# Designing a minibinder against a bacterial phosphatase domain

The target was a dual specificity phosphatase catalytic domain-containing protein from Gammaproteobacteria, and the binder was a 94-residue miniprotein.

Target sequence: MKKLIILLTLLTLVTAQAQQAKKQLVPVKRIPYTQKLFQHDNVYIGPQPSYVDFATIKNAGITKVINMRTPEEMKELRFYEDYLLEKAGIQYSLIPIGGKDHKYSPAKLEEFAKQMDSADGKVLLHCRSGHRASQLWAAYLVKYKGKTPDEALAMVADMGWWPMPMEALLDKKLHVSIEE

Starting binder sequence: MEKVIELVEEVVDNYEQVLDEIKVIISESEKYITLALSLKYMGIKTDRTVIFPKEIADSPKLRSIVYDKLGDKLDDYLLDEAANYKNAKVTFVE

This is the structural model for those sequences.
């Protein structure tokens, strides 16, 4: 009985530690992306890829890219992202978030979920800085993956913490309490 | 100058669902274009300033200059404010 009770306690401590270690996005160290890239399991989140980053995306085994930039802001690029990804055999989806025409909304979250469900392997989520992508993914975790709002927002906290996008994506109000 | 105003409004619009309030006053001097930002996040007001050389209005890179400079300023502001909420408890309101 003593050994079984100790083993059960040790097992629960190990699983709790493992779950705690997997709560957050972590910086990617093995992929030579030109800017900071974050990872959780098969999900990668980061800023707009530079032209040279498309080879890195392919070599990392990423098979789908979901971009949350608006068509207006994509005009700044000197290359066509969709063309480069399709040439590399990588699926591409644009789910614009921003401005009056592309607000955070439940419909945008539903569209994002469809694109996530069709992904077969590693997926890159991006916008200009990664912030919009991280908020969309946090809301997805709440609606479809059983996370609470505070768990999901904690997972993306190093990329930014904003409750209002989650409220808009879920069409639900959030209460925020701050501990000192 | 008209193009600068349009691009500033485009960038600002991307943040309207992230901030409680964002207002921009654009002014012009002999050498500079100045954006005076009035920002409100989680009930707290803060002021920020972005300054451009007047010559950017004629740059073929105007879109990227405005998006990067203003967008980076707003993203840095939001990251600084967000750091106060890493341990916040967040629940649904009934």
């Amino acid at each position: 009985m003593k050994k079984l009770i100790i083993l059960l306690t040790l097992l629960t401590l190990v699983t709790a530690q493992a779950q705690q270690a997997k709560k957050q996005l972590v910086p990617v160290k093995r992929i030579p992306y030109t800017q900071k890239l974050f990872q959780h399991d098969n999900v990668y989140i980061g800023p707009q890829p530079s032209y040279v980053d498309f080879a890195t995306i392919k070599n990392a085994g990423i098979t789908k890219v979901i971009n949350m930039r608006t068509p207006e802001e994509m005009k700044e690029l000197r290359f066509y992202e969709d063309y480069l990804l399709e040439k590399a055999g990588i699926q591409y989806s644009l789910i614009p978030i921003g401005g009056k025409d592309h607000k955070y909304s439940p419909a945008k979250l539903e569209e994002f979920a469809k694109q996530m469900d069709s992904a077969d392997g590693k997926v890159l989520l991006h916008c200009r800085s990664g912030h919009r992508a991280s908020q969309l993914w946090a809301a997805y975790l709440v609606k479809y993956k059983g996370k609470t709002p505070d768990e999901a927002l904690a997972m993306v906290a190093d990329m930014g913490w904003w409750p209002m996008p989650m409220e808009a994506l879920l069409d639900k109000k959030l209460h925020v309490s701050i501990e000192e | 100058m008209e193009k600068v105003i349009e691009l500033v409004e485009e960038v600002v619009d991307n943040y309207e669902q992230v901030l409680d309030e964002i207002k921009v006053i654009i002014s012009e001097s002999e050498k500079y274009i100045t954006l005076a930002l009035s920002l409100k996040y989680m009930g707290i007001k803060t002021d920020r300033t972005v300054i451009f050389p007047k010559e950017i209005a004629d740059s073929p890179k105007l879109r990227s200059i405005v998006y990067d400079k203003l967008g980076d300023k707003l993203d840095d502001y939001l990251l600084d404010e967000a750091a106060n909420y890493k341990n916040a408890k967040v629940t649904f309101v009934e």

The target's site included a polar patch around Glu72, Glu76, Arg128 and His131, loops carrying Gly99, Tyr104, Trp161 and Trp162, and a strand from Leu174 to Ser177. The binder's first and third helices met the polar patch and loops, while its last strand paired with the target's strand.

Every structure and effect on binding described here came from computation, not experiment. Each step edited the best design so far, called the parent sequence, and was compared with it.

## 1. Y15W and L19V

With Y15W and L19V, affinity was predicted to fall sharply. The binder's Tyr15, in the first helix, and Leu19, just beyond it, had only grazed the target's Arg128 and Met164. The variant could not be placed reliably, a loss those faint contacts did not explain. Both edits were dropped.

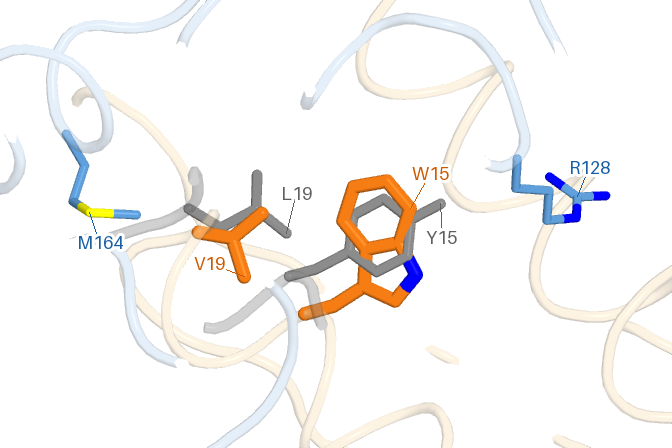
Y15W and L19V with target Arg128 and Met164, showing old side chains in gray, new ones in orange and target residues in blue. In every panel, a dashed line is a polar contact in that particular model; a bond that most other predictions lack is treated as absent in the text.

## 2. Q17D and Y85E

Variant Q17D/Y85E behaved in the model as a severely compromised binder and was discarded. The binder's Gln17 had rested against the target's Lys103 and Tyr104, hydrogen-bonding to the latter's backbone. Its Tyr85, in the third helix, had covered target Trp161, Val176 and Ile178, a greasy surface ill suited to a carboxylate. No dependable binding arrangement emerged.

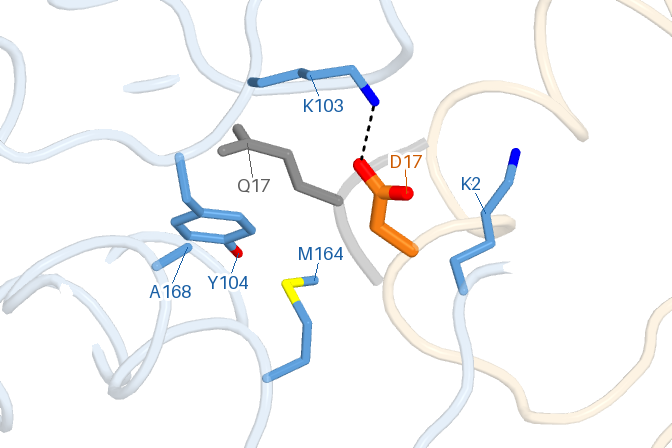
Q17D with target residues including Lys103 and Tyr104.

## 3. E10K and Q17D

For E10K with Q17D, the computed verdict was impaired binding. The binder's Glu10 had brushed target Glu72, but Lys10 found no lasting partner despite its complementary charge. Binder Asp17 still touched Tyr104 but lost Lys103 and the backbone hydrogen bond, perhaps because it was shorter than glutamine and could not donate. The parent sequence stayed.

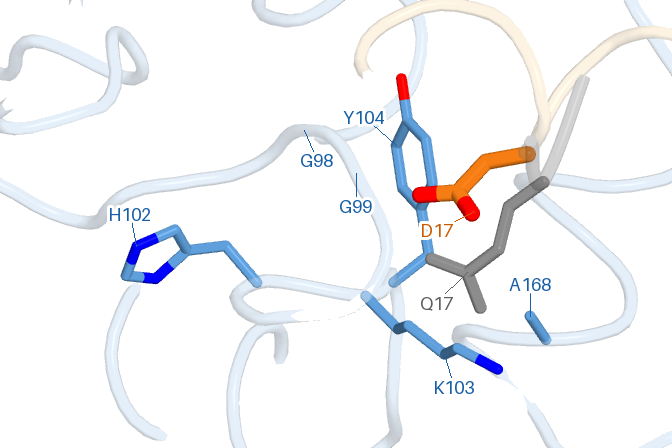
Q17D with target residues including Gly99, Lys103 and Tyr104.

## 4. E16K, Q17M, V18L and F92Y

The predicted binding outlook for E16K, Q17M, V18L and F92Y was negative. In the binder's first helix, Lys16 gave up a faint contact with target Lys103, while Met17 and Leu18 both reached Pro165. Methionine, however, could not replace glutamine's hydrogen bond to Tyr104. On the binder's last strand, Tyr92 lost phenylalanine's contacts with target Val142 and Leu170. No single cause could be isolated, and nothing was kept.

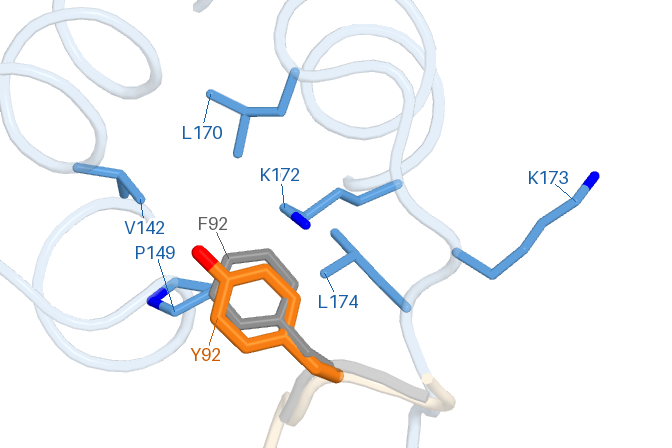
F92Y with target residues including Val142, Pro149, Leu170 and Leu174.

## 5. A82Y and Y85K

With A82Y and Y85K in the third helix, predicted affinity dropped steeply. The binder's Tyr82 touched target Trp161, as alanine had, without gaining another partner. Its Lys85 retained Trp161 and Ile178 but lost Val176. Crowding at 82, or a charge replacing the ring at 85, could have been responsible. The pair was rejected.

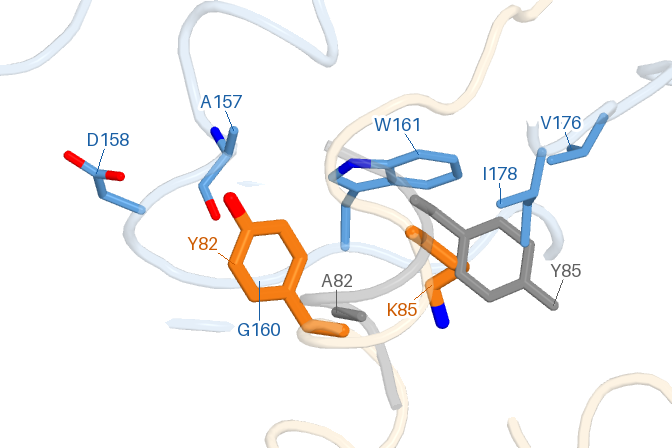
A82Y and Y85K with target residues including Trp161, Val176 and Ile178.

## 6. Y85F and T91K

Variant Y85F/T91K was modelled as an improved binder and became the parent sequence. The binder's Phe85 stayed against target Trp161 and Ile178, though it missed Val176 in this structure. Removing the hydroxyl plausibly suited that nonpolar surface. Binder Lys91 preserved threonine's pairing with target His175, which ran through the backbone. Elsewhere, binder Ser64 began hydrogen-bonding to Glu76. Neither edit could be credited alone.

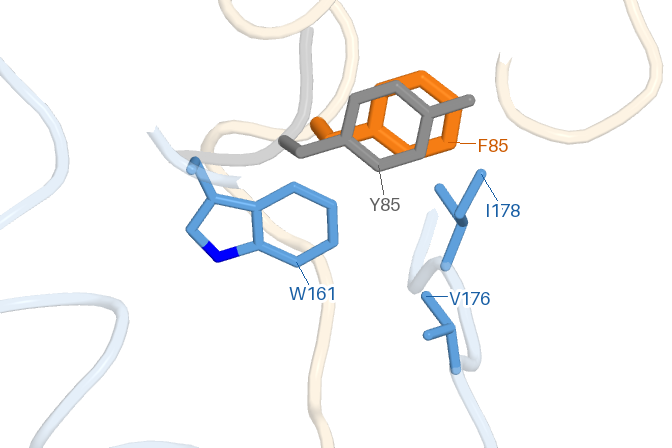
Y85F with target Trp161, Val176 and Ile178.

## 7. V18D and K61R

The computed verdict on V18D with K61R was weaker binding, so neither was retained. The binder's Val18 had lain against target Trp162. Asp18 instead formed hydrogen bonds with Tyr104, His131 and, through its backbone, Trp162, but these may not have repaid the cost of stripping water from a charge. In a binder loop, Arg61 leaned on target Arg78, remaining near a like charge as lysine had.

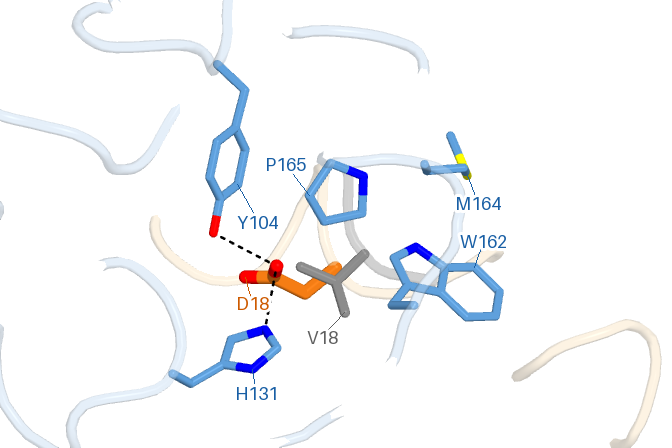
V18D with target residues including Tyr104, His131 and Trp162.

## 8. E16M and Q17R

For E16M and Q17R, the modelled outlook was strongly negative. In the parent sequence, Glu16 formed a salt bridge with target Lys103, and Gln17 hydrogen-bonded to the Tyr104 backbone. The edits removed the acid and put a positive charge near that lysine, which may explain why no convincing complex formed. Both were discarded.

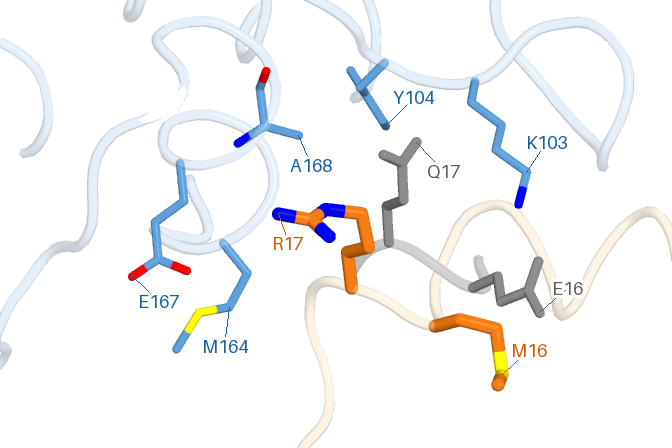
E16M and Q17R with target residues including Lys103 and Tyr104.

## 9. Y41L, K61R, A82S and F92Y

With Y41L, K61R, A82S and F92Y, affinity was expected to rise, and all were carried forward. The binder's Ser82 settled against target Gly160 and Trp162, where alanine had only skimmed Trp161, and Arg61 again leaned on Arg78. Leu41, in the binder's second strand, gave up tyrosine's hydrogen bond to the Trp161 backbone, and Tyr92 lost Val142 and Leu170. This mixture of gains and losses did not clearly explain the improvement.

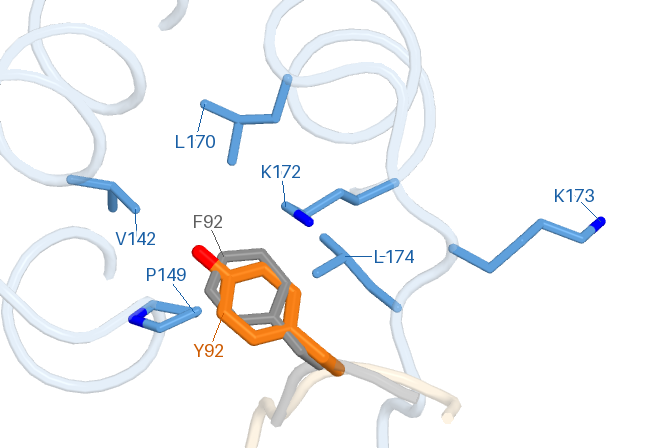
F92Y with target residues including Pro149, Lys172 and Leu174.

## 10. D68N and L79D

Variant D68N/L79D behaved computationally as a better binder and became the parent sequence. Both edits lay in the third helix. The binder's Asp68 had sat near target Glu76, acid against acid, whereas neutral Asn68 hydrogen-bonded to both Glu76 and Arg128. An amide can donate and accept, which suits oppositely charged neighbours. Binder Asp79 replaced leucine's marginal contacts with a hydrogen bond to target His131. Either edit, or both, may have helped.

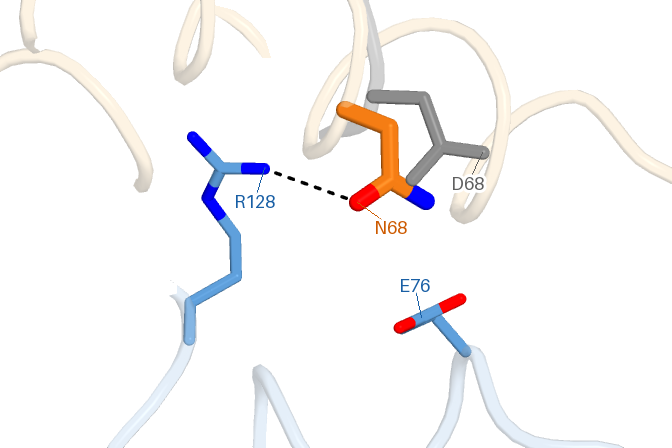
D68N with target Glu76 and Arg128.

## 11. D13E and A88E

For D13E with A88E, the predicted verdict was badly impaired binding. The binder's Glu13 lost aspartate's backbone pairing with target Gly99. In the loop before the binder's last strand, Glu88 pressed against target Val176, Ser177 and Ile178, which alanine had only grazed. That added contact may have been costly because it brought a charge against mostly nonpolar groups. The edits were dropped.

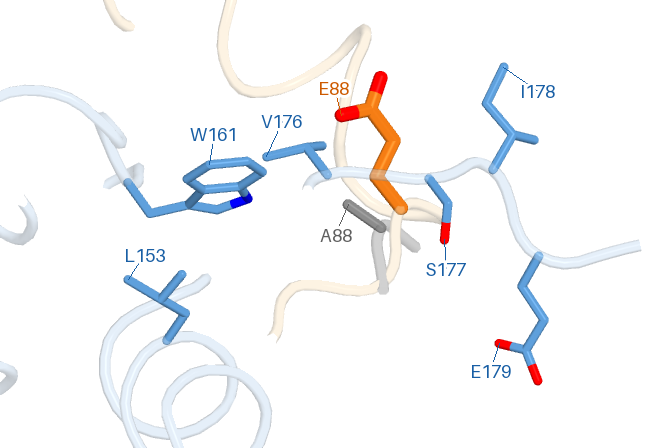
A88E with target residues including Val176, Ser177 and Ile178.

## 12. R63E, S64A, A88H and K89F

The computed outlook for R63E, S64A, A88H and K89F was very poor. The binder's Arg63 had hydrogen-bonded to the backbone of target Glu72, whereas Glu63 lost that bond and faced the like charge of Glu76. Ala64 could not keep serine's bond to Glu76. Binder His88 packed against target Trp161 and the strand, and Phe89 kept its backbone pairing with Ser177 while reaching Glu179, but this evidently did not compensate. The parent sequence stood.

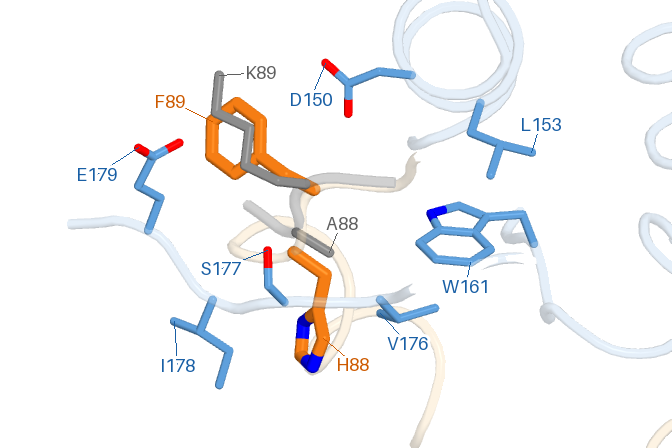
A88H and K89F with target residues including Trp161, Ser177 and Glu179.

## 13. Y15W and N68E

With Y15W and N68E, modelled affinity fell heavily, and both were rejected. The binder's Trp15 found no stable partner, while nearby Val18 lost target Trp162 and Pro165. Binder Glu68 kept only a backbone hydrogen bond to Arg128, giving up asparagine's link to Glu76. Restoring an acid there probably hurt, although Y15W had also accompanied the large loss in step 1.

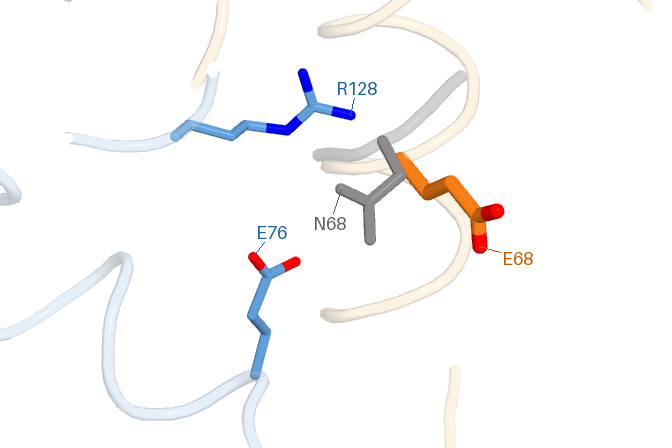
N68E with target Glu76 and Arg128.

## 14. G71D and S82P

Variant G71D/S82P was predicted to be a far weaker binder and was set aside. The binder's Asp71 traded glycine's backbone hydrogen bond to target Arg128 for a salt bridge, but Pro82 lost serine's contacts with Gly160 and Trp162, and the binder shifted on the target. Proline lacks the backbone hydrogen that holds a helix together, so distortion of the third helix was a plausible cause.

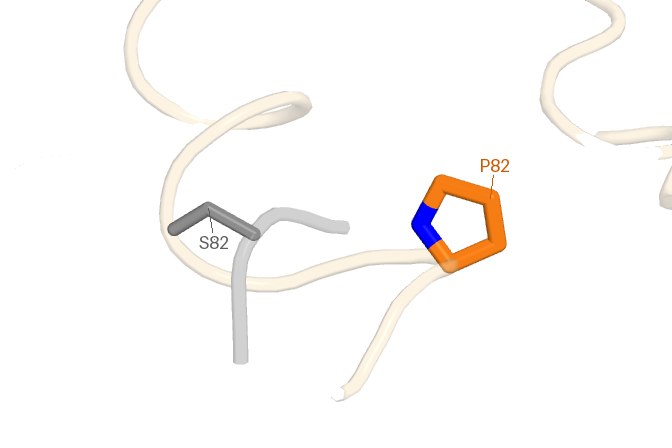
S82P, with the old binder laid onto the new pose and no target residue close enough to be drawn.

## 15. D13E, N14Q, D20E and N84D

The computed verdict on D13E, N14Q, D20E and N84D was equivalent binding, and the parent sequence stayed. The binder's Glu13 exchanged backbone pairing with target Gly99 for packing on Gly99 and Lys100. Gln14 swapped a hydrogen bond to Gly99 for one to Glu73, while binder positions 20 and 84 remained peripheral. Tolerance of D13E here made A88E the likelier cause of the loss in step 11.

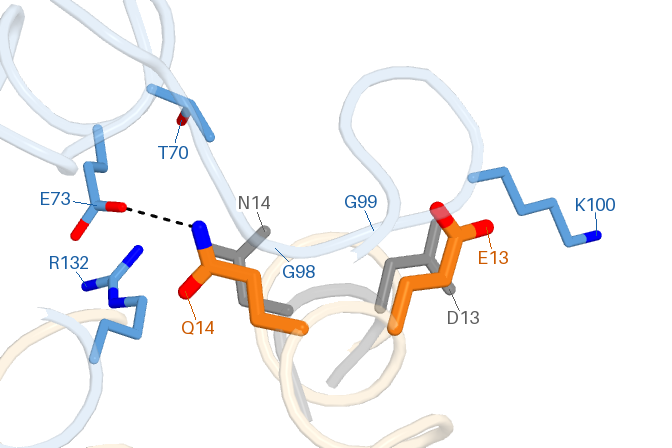
D13E and N14Q with target residues including Glu73, Gly99 and Lys100.

## 16. Y15W, V18I, G71D and S82F

For Y15W, V18I, G71D and S82F, the predicted outlook was much worse, and none was kept. Each enlarged a binder residue: Tyr15 and Gly71 beside target Arg128, Val18 on Trp162 and Pro165, and Ser82 on Gly160 and Trp162. Crowding was a reasonable suspicion, but the model gave no trustworthy placement in which to check it.

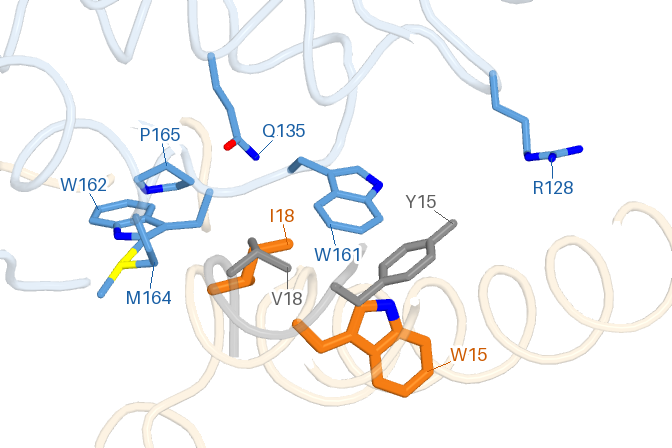
Y15W and V18I with target residues including Arg128, Trp162 and Pro165.

## 17. L19F, S82A, K91T and Y92F

With L19F, S82A, K91T and Y92F, predicted affinity stayed about level, so the parent sequence was retained. The binder's Phe19, like leucine, only skimmed target Met164. Ala82 kept Trp162 but lost Gly160, Thr91 preserved the backbone pairing with His175, and Phe92 recovered Val142 and Leu170. These last three edits restored starting residues, suggesting that the earlier gains owed more to their companion edits.

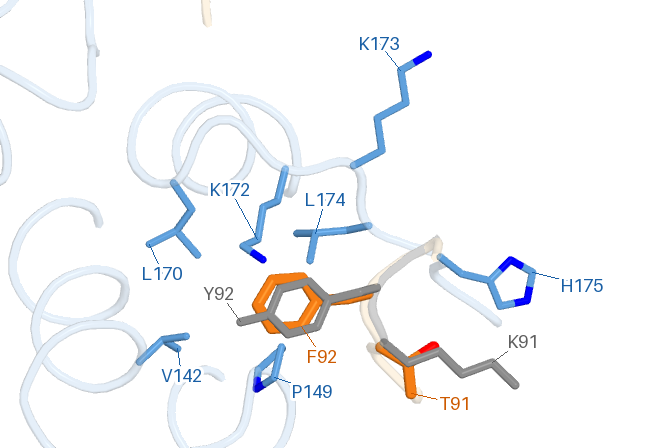
K91T and Y92F with target residues including Val142, Leu170 and His175.

## The final design and what the target asks for

The best design was the one from step 10, carrying Y41L, K61R, D68N, L79D, A82S, Y85F, T91K and F92Y. It was predicted to bind far better than the start, with a confidently modelled interface.

Final binder sequence: MEKVIELVEEVVDNYEQVLDEIKVIISESEKYITLALSLKLMGIKTDRTVIFPKEIADSPRLRSIVYNKLGDKLDDYLDDESANFKNAKVKYVE

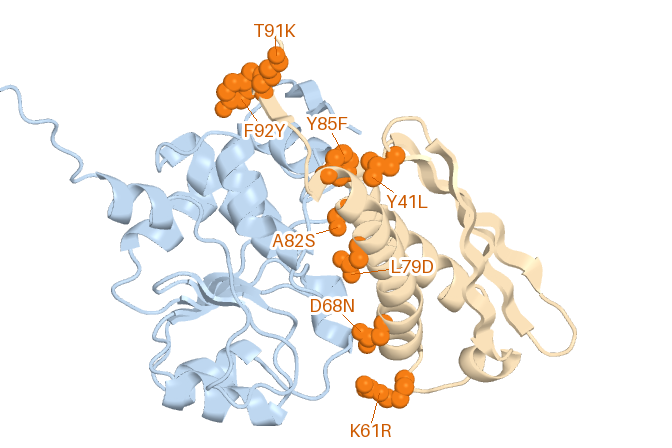
The whole final complex, with the target pale blue, the binder pale orange and side chains that differ from the start as orange spheres.

At the target's polar patch, the predictions favored hydrogen-bond donors at binder positions 63 and 64, a neutral amide at 68 between Glu76 and Arg128, and aspartates at 72, 75 and 79 facing Arg128 and His131. Around the target's tryptophans, they favored nonpolar Val18 and Leu78, a small alanine or serine at 82, and an aromatic ring at 85. Binder Gln17 anchored the Tyr104 backbone, and every variant replacing it fared worse. Binder positions 89, 91 and 93 paired with the target's strand through their backbones, with Val90 and either phenylalanine or tyrosine at 92 supplying the packing.

The predictions disfavored variants with acids at binder positions 63 or 68 near Glu76, charges at 18, 85 or 88, a bulky residue or proline at 82, aspartate at 71, or tryptophan at 15. Because edits always came in groups, each of these preferences remained an inference.